# Designing a nanobody against a ferredoxin

The target is a ferredoxin from Pseudomonadales, a member of a family of small iron-sulfur proteins that carry electrons. The site is mostly loops, including a stretch rich in glycine and cysteine, with a few helical residues alongside.

Target sequence: MNKVILTKRDGEKTEIEYTPGLSLMLAISNVYTPDPFAICGGCCSCATCHVYVTSSNEHLPPINDDEIFLLEDAGVRTENSRLSCQIIMTPELDGLEVTVAPEH

Starting nanobody: EVQLVESGGGLVRAGGSLRLSCAASLRGININTVTMGWFRQDPGKEREFVAAIRWSNGITSYPDSVKGRFTISKDNARNAVYLQMNNLKPEDTAVYYCAVLAFNRETGIAYTYWGQGTQVTVSS

Computed backbone of the complex, before any changes:
């Protein structure tokens, strides 16, 4: 329970645990620390916590204005782009599939 | 240094409402990285996530068990969060803990700071 399927930048898939109430960024950072990633520490002043959410999940919160603003200039943005620091995890997000965005 | 003071717990009949408050002192914490929230725990069980609010932009998160019934809010001037609990059910009976979830950029470590808890009891 409380697992995310993470695809790393090199394409490796792994299953990571998360704690409800903490952000997706923190769950990723516990097991995977690529450089750069989460440089601002989740204060929403950078886009280095950028991920693609590749699974369909009705419980995923909608993208917020801060995410849109910071992702606007990201060279690798897609319609699935999110800032992982802005996704507060819940039990219902179990099984979420995410891919860490390339360095940008 | 983080200090959390909870209030507002009590006994209420099913279908009723309560409002919990948590005042925080967040000295030495970058408030833009702070998420505040509420967790609850019955004796002998694991602590359950109830609600969270990201301080910088007010984004909220709830599990399905309380979504639509509970609302978390914040007061920037008082460094406080509130939990409005409506349509309470006996299964909502628990000790409710205020939490501050903060990230230390220098160490890369997330810290969770807990209050002492306030009892909420919902009778049928």
């Amino acid at each position: 329970m409380n697992k995310v399927i993470l695809t790393k930048r090199d394409g490796e898939k792994t299953e990571i645990e998360y704690t409800p109430g903490l952000s997706l960024m923190l769950a990723i950072s516990n097991v995977y620390t690529p450089d750069p990633f989460a440089i601002c520490g989740g204060c929403c002043s950078c886009a280095t916590c950028h991920v693609y959410v590749t699974s369909s999940n009705e419980h995923l919160p909608p993208i917020n204005d801060d995410e849109i603003f910071l992702l606007e200039d990201a060279g690798v943005r897609t319609e699935n782009s999110r800032l992982s620091c802005q996704i507060i995890m819940t039990p219902e997000l179990d099984g979420l599939e995410v891919t860490v965005a390339p360095e940008h | 240094e983080v200090q959390l003071v909870e209030s507002g717990g009590g006994l209420v009949r099913a279908g009723g409402s309560l409002r919990l408050s948590c005042a925080a002192s967040l000295r030495g914490i970058n408030i833009n990285t702070v998420t505040m929230g509420w967790f609850r725990q019955d004796p002998g069980k694991e602590r359950e996530f109830v609600a969270a609010i990201r301080w910088s932009n007010g984004i909220t998160s709830y599990p399905d068990s309380v979504k639509g019934r509970f609302t978390i809010s914040k007061d920037n001037a008082r460094n406080a969060v509130y939990l409005q609990m409506n349509n309470l059910k006996p299964e909502d009976t628990a000790v409710y803990y205020c939490a501050v979830l903060a990230f230390n950029r220098e160490t890369g470590i997330a810290y969770t700071y807990w209050g002492q808890g306030t009892q909420v009891t919902v009778s049928s």

All structures and binding effects here come from computation rather than measurement. Residues are numbered sequentially along each chain, not by an antibody scheme.

At the start, the binder's CDR2 loop lies against target Asn64, Asp66, Gln86 and Ile88. Its CDR3 covers target Leu22, Leu26, Cys40 and Gly41, while CDR1 reaches Cys43 and the framework meets Pro20, Gly21, Pro91 and Glu92. Each mutant is made from the best design so far and compared with it. Mutations always refer to the binder.

1. What does A52P do in CDR2? Prediction: the mutant binds far worse. Binder Ala52 rests against target Ile88, and with proline the model finds no reliable placement for the nanobody. Proline restricts the backbone and removes its amide hydrogen, which may disturb the start of this loop.

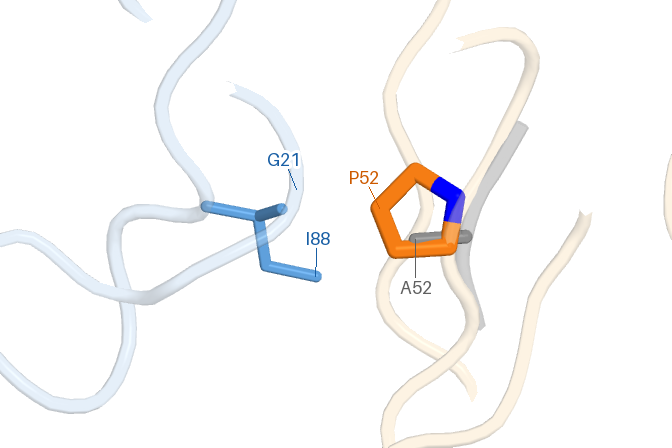
A52P overlaid on the earlier pose near target Gly21 and Ile88, with the old side chain gray, the new one orange and target residues blue. Each close-up shows one of several predicted models, with close polar atoms joined by dashes; the text follows the consensus of the predictions, so the two can differ.

2. How do N57L and S61H fare together in CDR2? Prediction: binding is much worse, with no trustworthy pose. In the starting design, binder Asn57 hydrogen-bonds to target Asp66 and Gln86, while binder Ser61 lies against target Ile88 and bonds to its backbone. Leucine's side chain cannot hydrogen-bond and histidine is much bulkier than serine, so either mutation could be responsible.

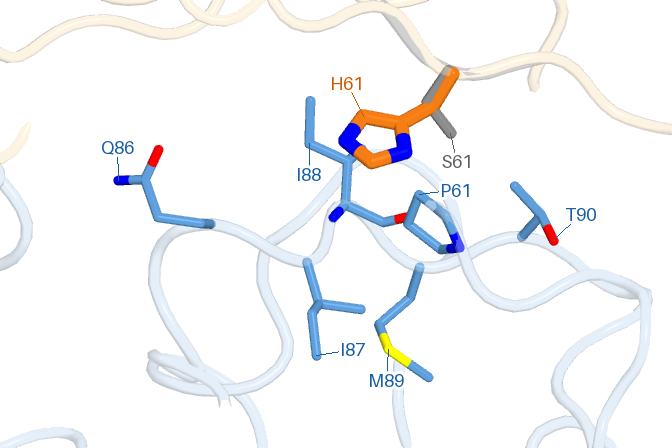
S61H overlaid on the earlier pose near target Gln86, Ile88, Met89 and Thr90.

3. What happens with L101V in CDR3? Prediction: this mutant binds better. Valine packs against target Leu22 just as leucine does. Elsewhere, binder Asn32 picks up target Cys43, while binder Phe103 loses target Leu26 and binder Arg105 loses target Gly41. The shorter hydrophobic side chain may fit more comfortably, though the contacts offer no clear explanation. L101V is carried forward.

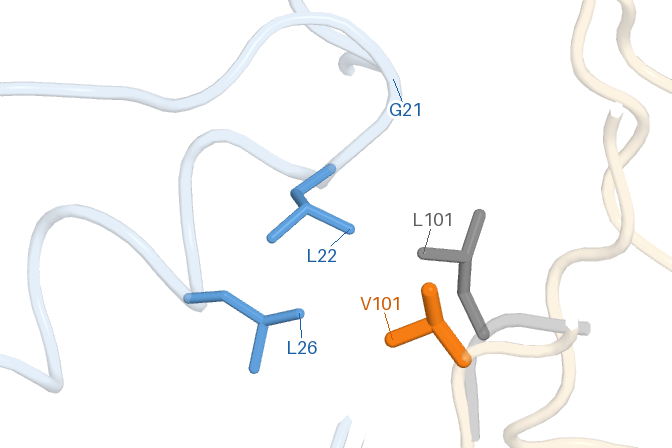
L101V beside target Gly21, Leu22 and Leu26.

4. What is the effect of S61E? Prediction: much worse binding, and the complex has no dependable pose. Serine's hydroxyl can donate a hydrogen bond to the backbone of target Ile88. Glutamate is longer, negatively charged and normally unable to donate one, so it probably suits this close contact poorly.

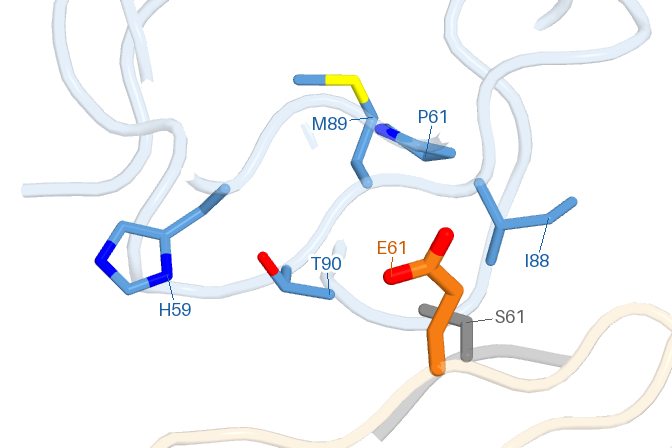
S61E near target His59, Ile88, Met89 and Thr90.

5. How does A52P behave with Val101 in place? Prediction: it binds far worse than the best design so far. Alanine's contact with target Ile88 again gives way to an uncertain pose, so the CDR3 mutation does not appear to make proline acceptable.

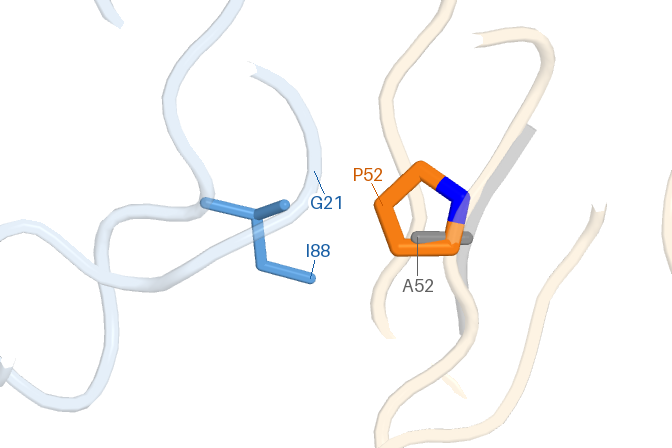
A52P overlaid on the earlier pose beside target Gly21 and Ile88.

6. What about A52S at the same position? Prediction: binding is again far worse, with no convincing arrangement of the two proteins. Serine adds only a hydroxyl to alanine, but that may put a polar group against the hydrophobic side chain of target Ile88 without a partner to bond to.

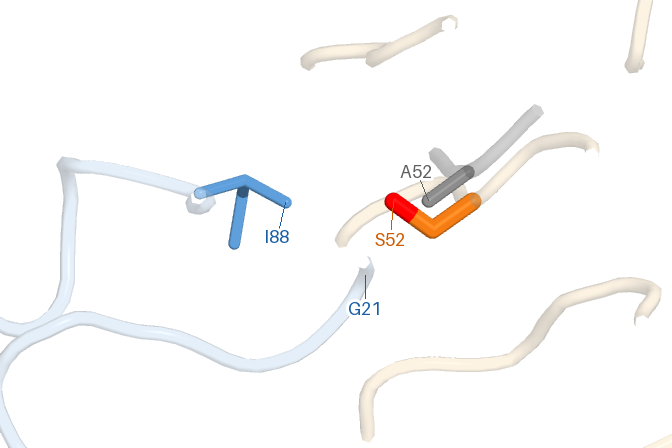
A52S next to target Gly21 and Ile88.

7. What comes of T35S in CDR1? Prediction: the mutant binds worse. Binder Thr35 grazes target Gly21 and Ile88, whereas serine grazes only Ile88. Binder Phe103 gains contact with target Met25 and Leu26, yet the design still falls behind. Threonine's methyl group may fill a small space or help hold the loop in shape.

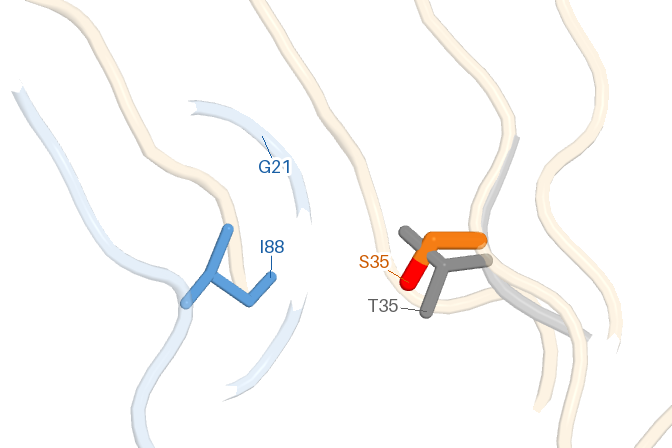
T35S with target Gly21 and Ile88.

8. How does the CDR2 pair R54Q and I59V perform? Prediction: together they bind better. Binder Arg54 hydrogen-bonds to the backbone of target Gly42 and Cys85 and lies against Gln86 and Ile88. Glutamine gives up Gly42, keeps Cys85 and Ile88, and forms a hydrogen bond to Gln86. Binder Val59, like the isoleucine it replaces, only brushes target Asn64 and Ile88, and now Gln86 too.

CDR3 also gains contacts, through Phe103 with target Met25 and Leu26 and through Arg105 with target Gly41, while binder Asn32 and Thr33 lose target Cys43. Smaller CDR2 side chains may let the nanobody settle differently, but neither mutation can take the credit alone. Both are kept.

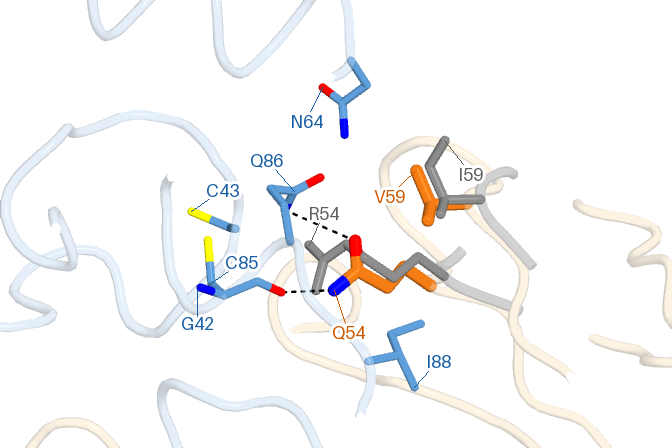
R54Q and I59V among target Gly42, Cys43, Asn64, Cys85, Gln86 and Ile88.

9. What does V101T change? Prediction: binding stays about the same. Threonine has nearly valine's shape and also sits against target Leu22, although binder Arg105 loses its contact with target Cys40. Along with the leucine result, this suggests that size and branching matter more here than strict hydrophobicity. Valine stays.

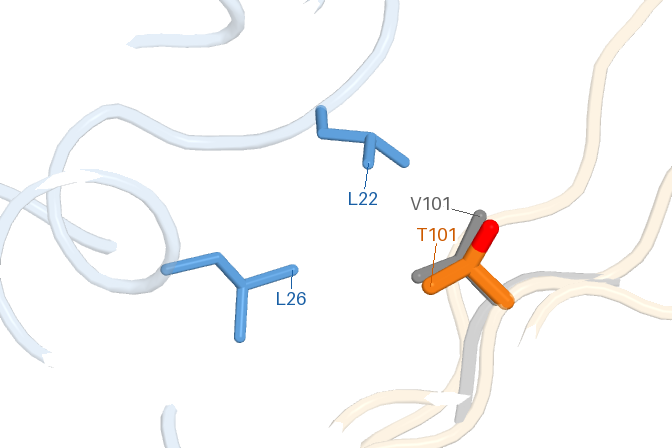
V101T beside target Leu22 and Leu26.

10. What happens with T35R? Prediction: this mutant binds far worse. Where threonine just skims target Gly21, arginine packs against target Ile88 and hydrogen-bonds to the backbone of Cys85. Binder Gln54 loses those very contacts, and binder Arg105 loses target Gly41. The long, charged side chain seems to displace a neighbor, so its new hydrogen bond comes at a cost.

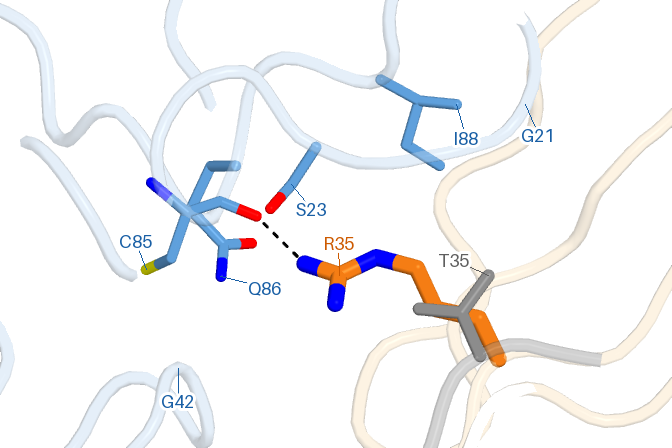
T35R near target Gly21, Gly42, Cys85, Gln86 and Ile88.

11. How does Q54L fare? Prediction: binding is better. Glutamine's hydrogen bonds to target Gln86 and the Cys85 backbone disappear, and leucine packs against Gln86 and Ile88. Polar groups must shed water to bond at an interface, so their net benefit can be small, and covering Ile88 with a hydrophobic side chain may be worth more. This mutant becomes the best design so far.

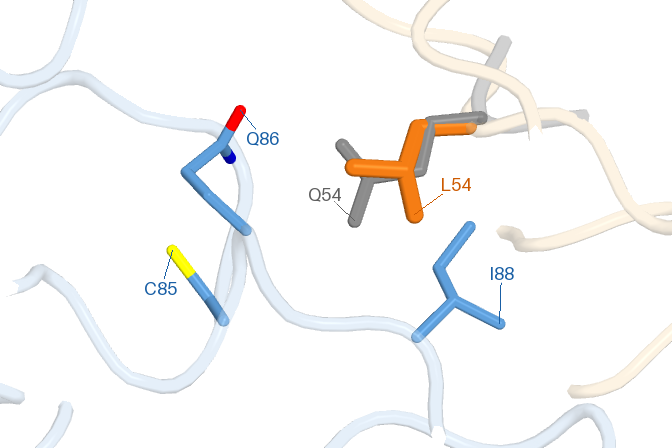
Q54L with target Cys85, Gln86 and Ile88.

12. What is the effect of Y111K in CDR3? Prediction: binding is essentially unchanged. Neither tyrosine nor lysine makes lasting contact with the target, which probably explains why swapping an aromatic ring for a positive charge matters so little. The mutation is not kept.

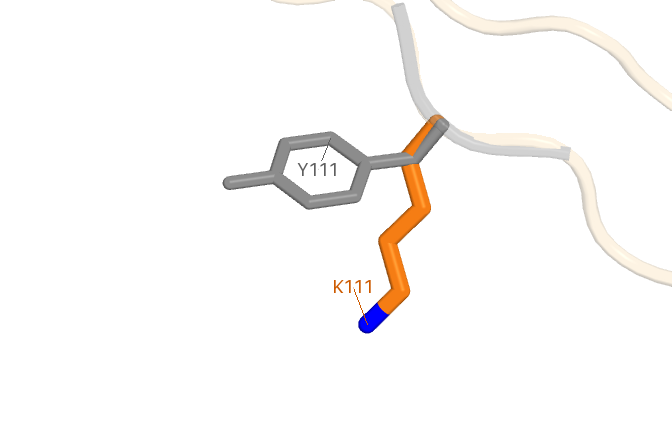
Y111K, with no target residue close enough to be drawn.

13. And N32H in CDR1? Prediction: the mutant binds about as well as the best design so far. Asparagine and histidine both make only glancing contact with target Gly42 and Cys43, so the ring appears to add little at this edge of the interface. Asn32 remains.

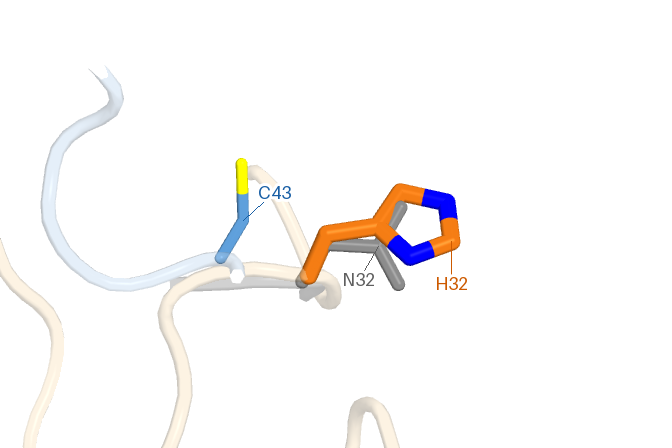
N32H near target Cys43.

14. What does A52P do now that Leu54 and Val59 are present? Prediction: it binds worse, though this time the complex has a defined pose. Proline keeps alanine's contact with target Ile88 and adds Gly21, and binder Phe49 reaches target Thr90. However, binder Ser61 loses its hydrogen bond to the Ile88 backbone, and binder Asp64 loses both its backbone hydrogen bond and its packing with target Glu92. Those losses plausibly outweigh the added packing.

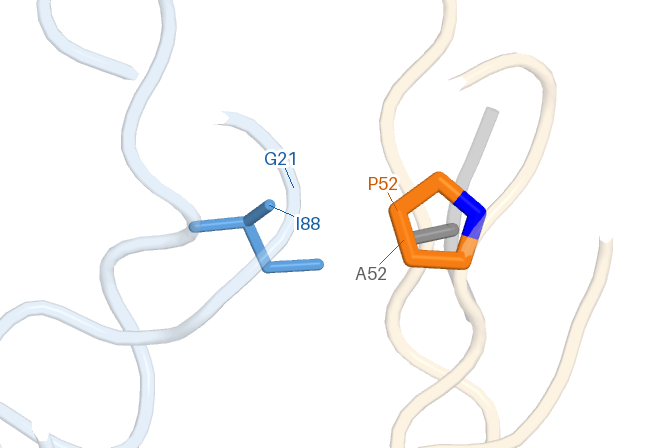
A52P against target Gly21 and Ile88.

15. What comes of S61L? Prediction: binding is far worse, and the nanobody cannot be placed with any certainty. Leucine might seem a natural partner for target Ile88, but serine also bonds to that residue's backbone. Leucine's side chain cannot do so and probably needs more room than is available.

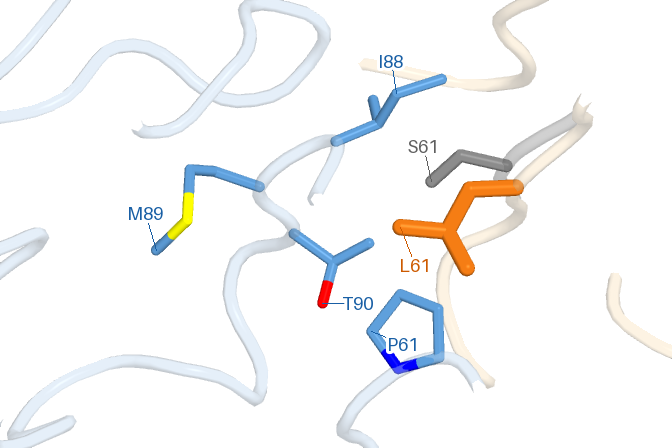
S61L near target Ile88, Met89 and Thr90.

16. How do T33V in CDR1 and A52P in CDR2 behave together? Prediction: there is no real change in binding. The nanobody shifts on the target. Binder Thr33 packs against target Gly41, whereas valine only grazes Cys43, and Pro52 again touches target Gly21 as well as Ile88. Binder Val34 gains target Gly41 and Gly42, and binder Phe39 gains Gly21.

The hydrogen bonds from binder Ser61 to target Ile88 and from binder Asp64 to target Glu92 are lost, but the negative charges of Asp64 and Glu92 also move apart. Since proline alone does worse in this background, T33V appears to compensate, perhaps through the new pose. Neither mutation is kept.

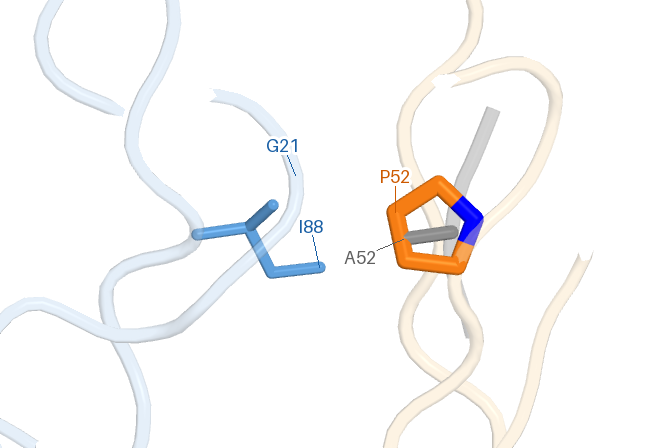
A52P in the double mutant, with target Gly21 and Ile88.

17. What does S61P do? Prediction: the mutant binds much worse. Proline still packs against target Ile88 but lacks serine's hydrogen bond to its backbone. Binder Ala52 also loses Ile88, and binder Arg105 loses target Gly41. A compact side chain is apparently not enough, and proline's rigidity may add to the damage.

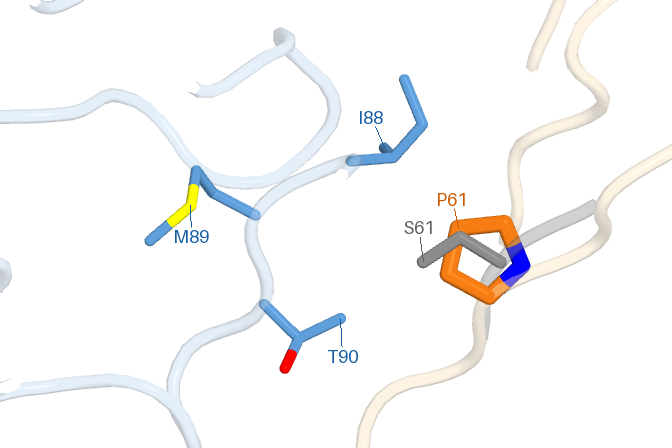
S61P beside target Ile88, Met89 and Thr90.

The best design overall is mutant 11, which carries R54L, I59V and L101V. It is predicted to bind far better than the starting nanobody, and its modelled interface is a confident one.

Final sequence: EVQLVESGGGLVRAGGSLRLSCAASLRGININTVTMGWFRQDPGKEREFVAAILWSNGVTSYPDSVKGRFTISKDNARNAVYLQMNNLKPEDTAVYYCAVVAFNRETGIAYTYWGQGTQVTVSS

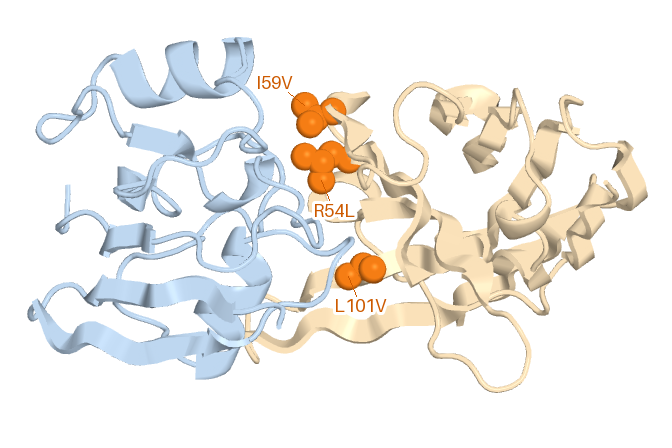
The final complex, with the target pale blue, the binder pale orange and side chains that differ from the start as orange spheres.

What does this target want from a binder? The predictions favor a close fit around target Ile88: a small nonpolar alanine at binder position 52, a hydrophobic leucine at 54, and a serine at 61 that bonds to the target backbone. Nearby, threonine at 35 does better than either serine or arginine. Binder Asn57 supplies hydrogen bonds to target Asp66 and Gln86, although its contribution is never tested alone, and neither is that of Val59.

In CDR3, the predictions favor a short, branched side chain at 101, valine or threonine, against target Leu22. The final model also has binder Phe103 against target Met25, Leu26, Ser29 and Gly41, and binder Arg105 along target Ile39, Cys40 and Gly41, with a hydrogen bond to the Ile39 backbone. Binder positions 32 and 111 tolerate the substitutions tried but gain nothing from them.

The changes to avoid, going by these predictions, are replacing Ser61 with a larger or rigid residue, crowding position 35 with arginine, and putting serine at 52. Proline at 52 only breaks even when paired with T33V.